# Designing a minibinder for a DUF4835 family protein

How does a small helical protein settle onto a surface that is both oily and charged? This site, on a DUF4835 family protein from Odoribacteraceae, mixes aromatic and aliphatic side chains with acids, arginines and loop backbone. Covering nonpolar surface generally pays, but polar groups stripped of water need new partners.

The target sequence: MLKQRLFYFCLFILMSYFVTAQELRCNISVSSQKIQGTNRELFTNMQRDMYEFLNNKRWSENIFQYDERIECSIQITLDEQIGSDQFRGSMQVRVSRPVYNSSYSTVLLNFRDNDIDYIYREFEPLEYSETGQNSNLVNLLAFYANIILGIDYDSFSLMGGNDFFNRAETIVARCQNAKESGWKSFENRRNRYWLINNLQDRSYASVRECIYKYHRLGLDVMSDNLTDGRLAILEALGLLQKAHRIKPNSYLMQVFFDAKADEIVHIFKPAFTDERKRIFNIVSEVNPANSSKYNALIQEKTN

The starting binder, 72 residues long: MSDEDLDELYRILASDLSPEEKIDEVVEYLKEIGFWNPRREARIEDEMGKFTEEEMNDPEVKFLLLKILEGQ

Predicted starting complex, target first:
Amino acid sequence: MLKQRLFYFCLFILMSYFVTAQELRCNISVSSQKIQGTNRELFTNMQRDMYEFLNNKRWSENIFQYDERIECSIQITLDEQIGSDQFRGSMQVRVSRPVYNSSYSTVLLNFRDNDIDYIYREFEPLEYSETGQNSNLVNLLAFYANIILGIDYDSFSLMGGNDFFNRAETIVARCQNAKESGWKSFENRRNRYWLINNLQDRSYASVRECIYKYHRLGLDVMSDNLTDGRLAILEALGLLQKAHRIKPNSYLMQVFFDAKADEIVHIFKPAFTDERKRIFNIVSEVNPANSSKYNALIQEKTN
Amino acid sequence: MSDEDLDELYRILASDLSPEEKIDEVVEYLKEIGFWNPRREARIEDEMGKFTEEEMNDPEVKFLLLKILEGQ
Repeated sequence: MLKQRLFYFCLFILMSYFVTAQELRCNISVSSQKIQGTNRELFTNMQRDMYEFLNNKRWSENIFQYDERIECSIQITLDEQIGSDQFRGSMQVRVSRPVYNSSYSTVLLNFRDNDIDYIYREFEPLEYSETGQNSNLVNLLAFYANIILGIDYDSFSLMGGNDFFNRAETIVARCQNAKESGWKSFENRRNRYWLINNLQDRSYASVRECIYKYHRLGLDVMSDNLTDGRLAILEALGLLQKAHRIKPNSYLMQVFFDAKADEIVHIFKPAFTDERKRIFNIVSEVNPANSSKYNALIQEKTN
Repeated sequence: MSDEDLDELYRILASDLSPEEKIDEVVEYLKEIGFWNPRREARIEDEMGKFTEEEMNDPEVKFLLLKILEGQ
């Protein structure tokens, strides 16, 4: 029995010895359907260059194994091309996370950026400089790489994402003279500036604490103890009430619930009546925009 | 990971520390040598938490845990 476990252990060692990976396993999709008269190979090369930039670059000093990579996707929808090399559109960023001892993957982020505007020149390499000038495309990709890592790290370790959010904030600061939109506070109340501003705001630290507790103490416990996992999730969500009462109408709160509202309903719909009432009160207070979804938590079964 | 790193991890596993203290020392050491990420910390907590203090005294369990810590 133990010799058999040692045999399988040695086999796994041999199989994994030659596997190296960077942190991201990001799928990239560029949609150009609205752009007429366009060389389709240009968009194929654009997509490949973005994929290689995100997935082949090392974004941290931490070593990742192949199966530890962060599953994410970036979908770019291009609405127009200006001249030969400028593109405008929107971007959807989605991050998923495994749940311990489960085939279920949860969503950490499902974020839309409506301020995509960049220059791309075929055969010009995408290169990131920590201290030099970067193209707006490189800054966009680097910003979201750091957001992805920061949120993933937060979900596994309390305030684990700090270094990445510091880098994302630095990128925003370096972009304050950019001609492209989305980096500045006055341009919109819901843009890249406000995303990182809220993530770094001490008044919203309880949202980041909630991300950790919801996932590590909640979801990751549910396979072993469903009731304890649900209670931990309820308590984690209760932390959001403090942040909401200090600074209501938070952009970060909206971002959190864009990823989690449906999952919360699914978790608590089969729960005890008192748990359903408690969670309904919390989420209806802090996220009234999704109140129609939350009504499922308090509906009585008529049959 | 170096042979010296593996020797130190085994020393922690073989120590008189409680299981919870062993987890903390392993995590701290992995951070010190740059072989840490939060997914790995979570795996360590989950895998080492399966064993009682008595089970952790078994050399074969310590060897199994060492291979998990190496990233296998």

All structures and binding outcomes here come from computation, and none is measured. Every mutation is in the binder, and each mutant is built on and compared with the best design so far.

## Arginine 40 to lysine, lysine 67 to leucine, isoleucine 68 to valine

Do these mutations give the target a stronger partner? No, a weaker one is predicted. The binder's Arg40 forms a salt bridge with target Glu68 and a hydrogen bond to the backbone of target Ile63. Binder Lys67 and Ile68 rest against target Phe9. Lysine keeps arginine's charge but may not serve both partners. The mutant cannot be placed reliably, however, and any of its mutations could be responsible.

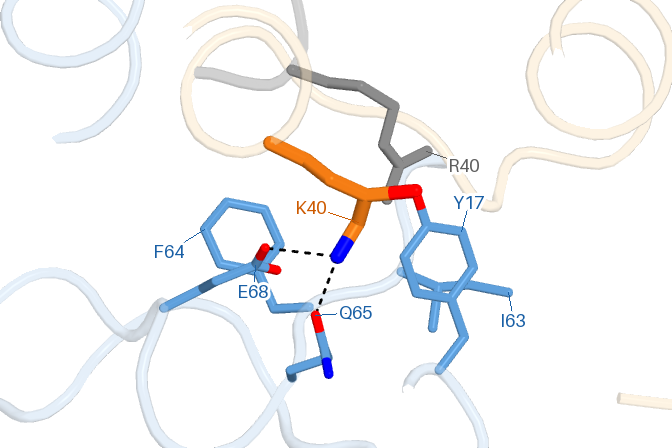
Arginine 40 to lysine, with the old side chain gray, the new one orange, and target residues including Ile63 and Glu68 blue. These views use one predicted model apiece and draw its polar contacts as dashes; only those that persist from model to model count as bonds in the text.

## Aspartate 46 to threonine, lysine 50 to proline, leucine 64 to asparagine

Is there any binding benefit here? None: the set is a predicted liability. Binder Asp46 pairs with target Arg216 and leans on target Tyr100, which binder Lys50 grazes, while binder Leu64 meets target Phe9. The new contacts are uncertain. Lost charge, lost nonpolar contact and a proline within a helix are all plausible costs.

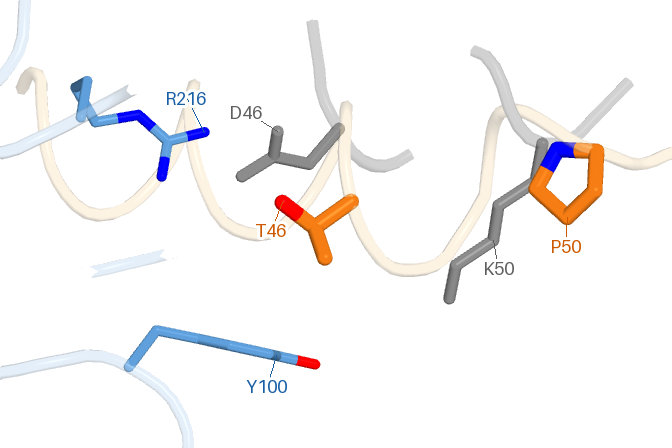
Aspartate 46 to threonine and lysine 50 to proline, with target Tyr100 and Arg216.

## Aspartate 46 to valine

What does this mutation alone do to affinity? It reduces the predicted affinity, and no dependable pose emerges. Valine might still lie against target Tyr100, but it cannot form a salt bridge with target Arg216, which suggests that the acid matters.

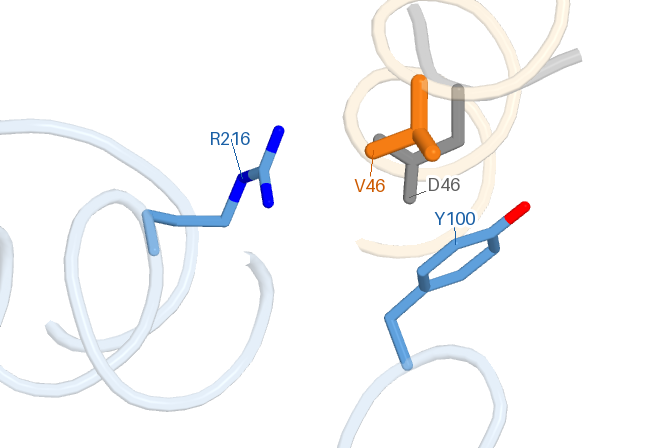
Aspartate 46 to valine, with target Tyr100 and Arg216.

## Glutamate 60 to alanine

Would we regret ordering this mutant? Probably, since modelled binding gets worse. Glu60, in the binder's fifth helix, only brushes target Leu2, and the mutant's placement is unclear. The contacts do not explain this loss.

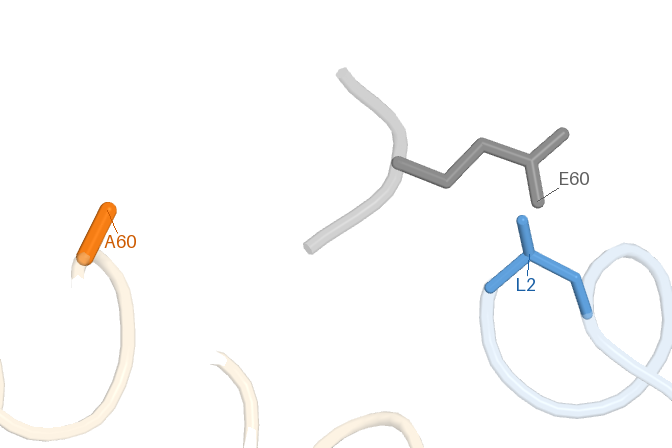
Glutamate 60 to alanine, laid onto the earlier design's pose, with target Leu2.

## Proline 38 to alanine, arginine 40 to phenylalanine, glutamine 72 to arginine

Does this set make a stronger partner? No, a far weaker one in the prediction, with no settled pose. Pro38, in the binder's third helix, sits against target Tyr153 and Phe156, and alanine offers those rings less surface. Phenylalanine cannot replace binder Arg40's salt bridge. Binder Gln72 hardly reaches the target, so the other two mutations are likelier causes.

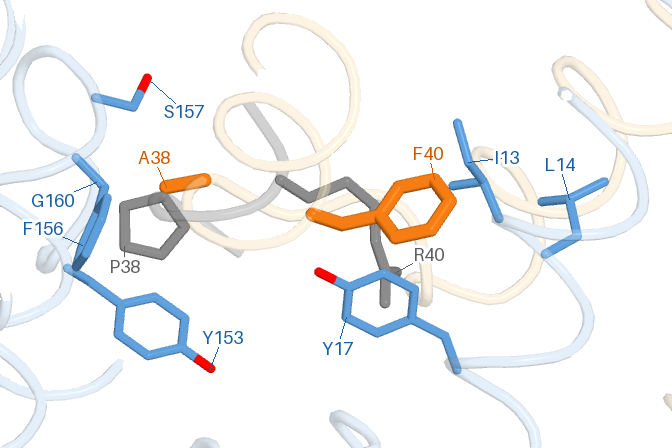
Proline 38 to alanine and arginine 40 to phenylalanine, with target residues including Tyr17, Tyr153 and Phe156.

## Arginine 40 to tyrosine, lysine 67 to leucine, isoleucine 68 to alanine

Any benefit from this combination? None: it is a large predicted liability, and its pose is unresolved. Tyrosine offers target Glu68 no positive charge, and alanine has less reach toward target Phe9. Either could explain why this fares worse than the earlier mutant carrying Lys40, Leu67 and Val68.

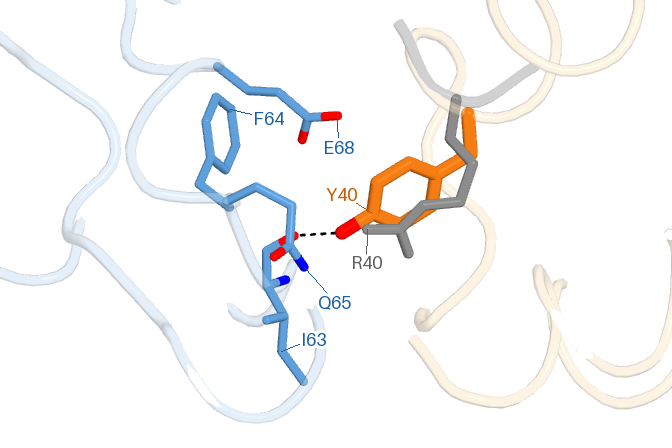
Arginine 40 to tyrosine, with target Ile63, Phe64, Gln65 and Glu68.

## Asparagine 37 to tryptophan

What happens to affinity with tryptophan here? It is predicted to fall. From a binder loop, Asn37 nestles against the target's Asn62 and Phe64 and hydrogen bonds to its Glu68 and Ile63 backbone. The mutant has no trustworthy pose, but a bulky indole probably cannot reproduce that compact polar fit.

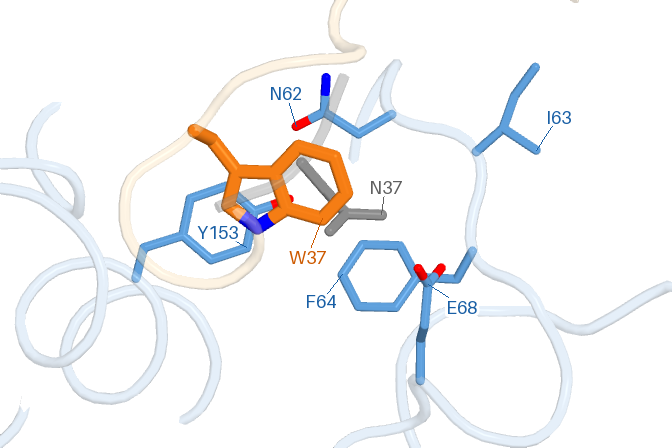
Asparagine 37 to tryptophan, laid onto the earlier design's pose, with target residues including Asn62, Ile63 and Glu68.

## Aspartate 3 to glutamate, glutamate 70 to glutamine

Is this a pair we would regret ordering? No, it improves predicted binding, and both mutations are carried forward. Binder position 3 has no lasting target contact before or after. Binder position 70, previously unengaged, gains a backbone hydrogen bond to target Gln65. Removing a charge may help that end of the helix approach, although neither mutation is tested alone.

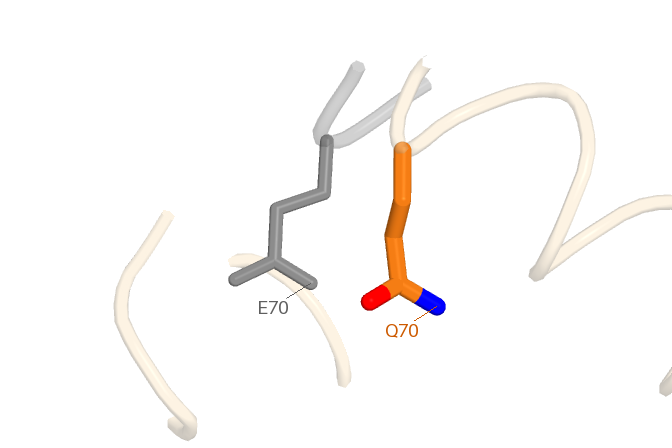
Glutamate 70 to glutamine, with no target residue close enough to draw.

## Proline 38 to aspartate, glutamate 45 to aspartate, glycine 71 to glutamate

Is this a stronger partner than the best design so far? No, it is computed to be much weaker, and its contacts cannot be assigned. An acid replaces the proline lying against target Tyr153, and the binder's Glu45, paired with target Arg216, is shortened. Binder Gly71 only skims target Gln65. Burying charge against a ring may be costly, though the causes cannot be separated.

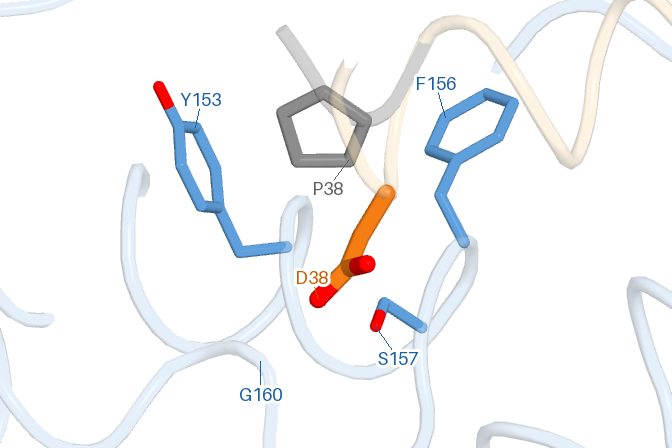
Proline 38 to aspartate, laid onto the earlier design's pose, with target residues including Tyr153 and Phe156.

## Asparagine 37 to tryptophan, arginine 40 to valine, alanine 42 to glutamine

Does binding gain anything from these? Nothing: a heavy loss is predicted, without a reliable pose. Binder Asn37 and Arg40 both engage target Glu68, and both are replaced. Binder Ala42 fits against target Phe156 and Arg216, where glutamine may be too large.

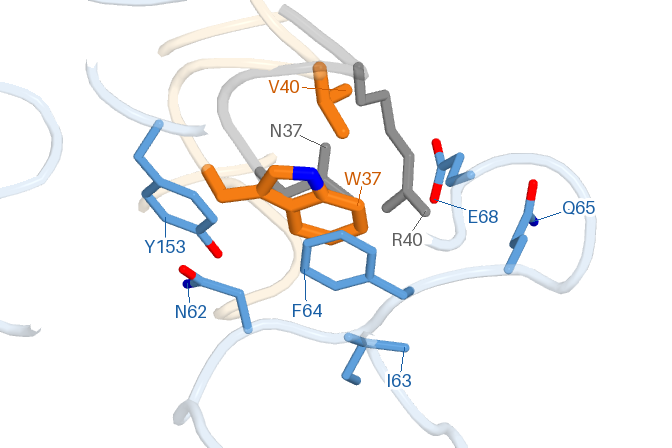
Asparagine 37 to tryptophan and arginine 40 to valine, laid onto the earlier design's pose, with target residues including Ile63 and Glu68.

## Asparagine 37 to methionine, arginine 40 to tyrosine

What does this pair do to affinity? It sharply reduces the modelled affinity and leaves the pose in doubt. Methionine is more flexible than tryptophan but cannot donate asparagine's hydrogen bonds, and tyrosine lacks arginine's charge. Again, target Glu68 is probably left poorly partnered.

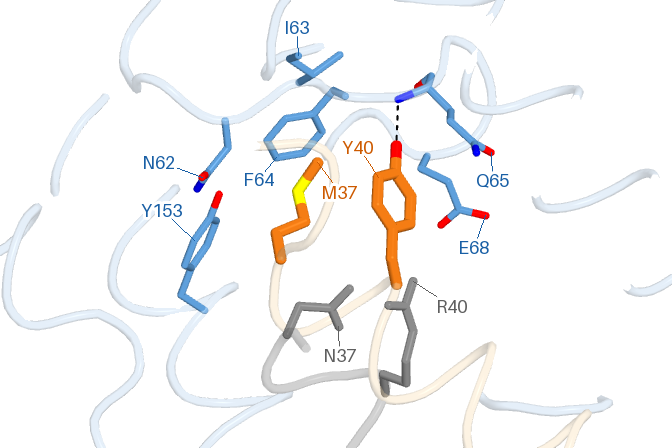
Asparagine 37 to methionine and arginine 40 to tyrosine, with target residues including Ile63, Phe64 and Glu68.

## Phenylalanine 35 to tyrosine

Would we regret adding this hydroxyl? Not really, as predicted binding is about unchanged. In the binder's loop, Phe35 only grazes target Gln65, whereas Tyr35 hydrogen bonds to it. The bond may merely repay the cost of displacing water. This mutant is set aside.

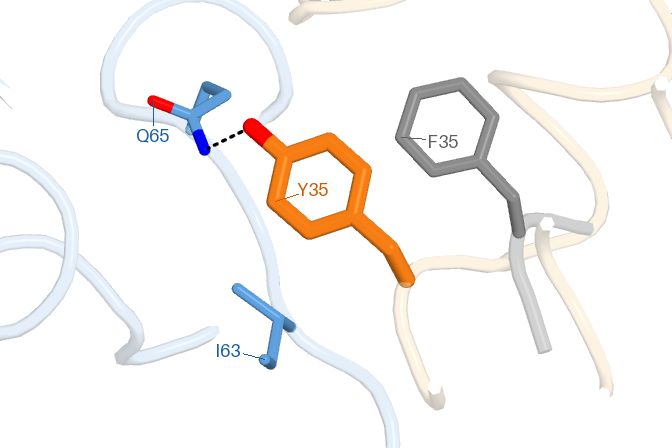
Phenylalanine 35 to tyrosine, with target Ile63 and Gln65.

## Phenylalanine 63 to glutamate

Does glutamate here give the target a stronger partner? Yes, a stronger one is predicted, and the mutation is kept. This position in the binder's fifth helix has no persistent target contact just before or after the change. The pose shifts, bringing binder Met1 against target Tyr17, and binder Leu6 against target Leu14 and Tyr17, so the effect may be indirect.

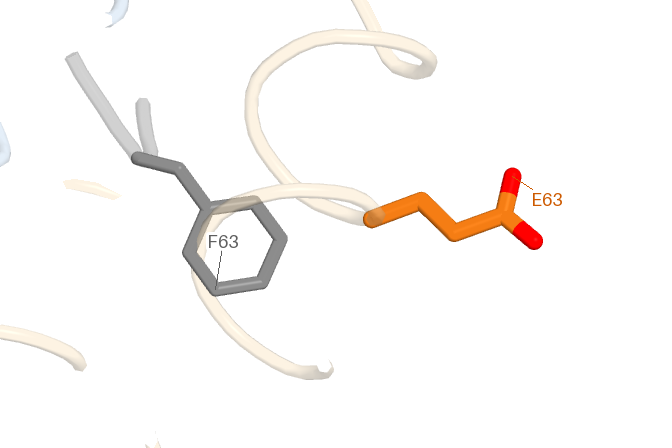
Phenylalanine 63 to glutamate, with the old binder laid onto the new pose and no target residue close enough to draw.

## Glutamate 28 to alanine, phenylalanine 35 to tyrosine, methionine 48 to leucine

Any binding benefit from this trio? Yes, a predicted benefit, and all three are carried forward. Binder Tyr35 keeps the contact that Phe35 now makes with target Ile63 and adds a hydrogen bond to target Gln65. Binder position 28 remains unengaged, and Leu48 gives up methionine's contact with target Phe9. The pose shifts again, shedding the recently gained contacts of binder Met1 and Leu6. Since tyrosine alone is neutral in the earlier background, we cannot simply credit it.

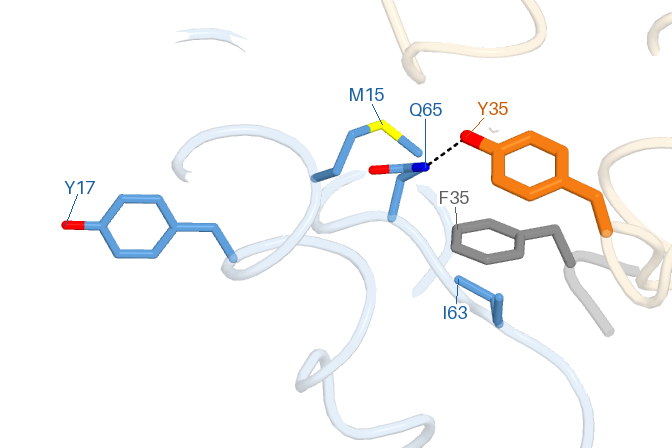
Phenylalanine 35 to tyrosine, with target Met15, Tyr17, Ile63 and Gln65.

## Methionine 1 to leucine, proline 38 to lysine

What do these mutations do to affinity? They greatly reduce the predicted affinity, and no convincing pose remains. Binder Met1 scarcely meets target Met15, while binder Pro38 lies against target Tyr153 and Phe156. A long, charged lysine on that aromatic patch is the likelier problem.

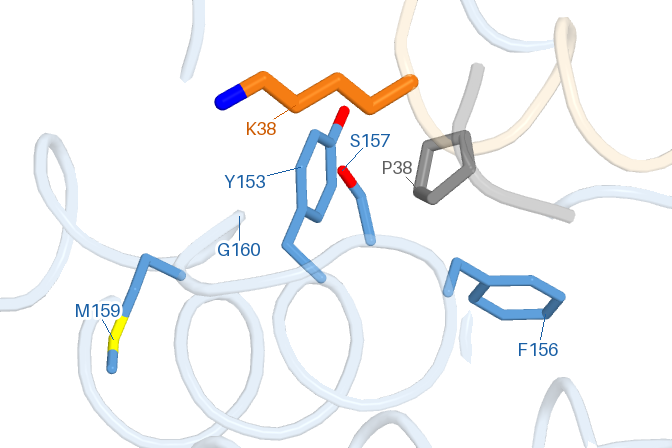
Proline 38 to lysine, with target residues including Tyr153 and Phe156.

## What does this target want from a binder?

The best design overall: MSEEDLDELYRILASDLSPEEKIDEVVAYLKEIGYWNPRREARIEDELGKFTEEEMNDPEVKELLLKILQGQ

It carries Glu3, Ala28, Tyr35, Leu48, Glu63 and Gln70. Its interface is modelled with confidence, and its predicted binding is far better than the starting binder's.

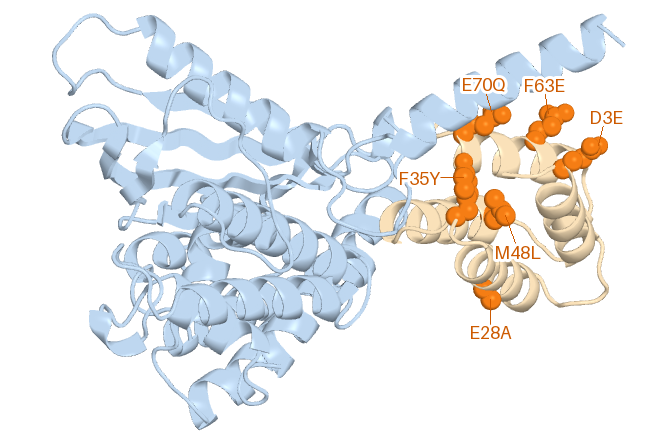
The whole final complex, with the target pale blue, the binder pale orange, and side chains that differ from the start as orange spheres.

The predictions favor preserving the binder's loop and helix from positions 35 to 50. They favor a compact amide at 37 and arginine at 40, facing the target's Glu68 and Ile63 backbone, and an acid at 46 for target Arg216. Proline at 38 appears to suit target Tyr153 and Phe156. The evidence for positions 38 and 40 comes only from combined mutations.

In the final model, binder Arg39 pairs with target Asp152, binder Glu45 with target Arg216, and binder Lys50 with target Asp224. The binder's aromatic Tyr35 and Trp36 line the target's loop, and its small Ala42 fits against target Phe156. None of these is shown to be individually necessary.

The predictions argue against nonpolar replacements at binder positions 37, 40 and 46, and against charge at 38. The predicted gains come from mutants that leave this core intact and mostly alter residues with little direct target contact, although even such positions are not always safe to change.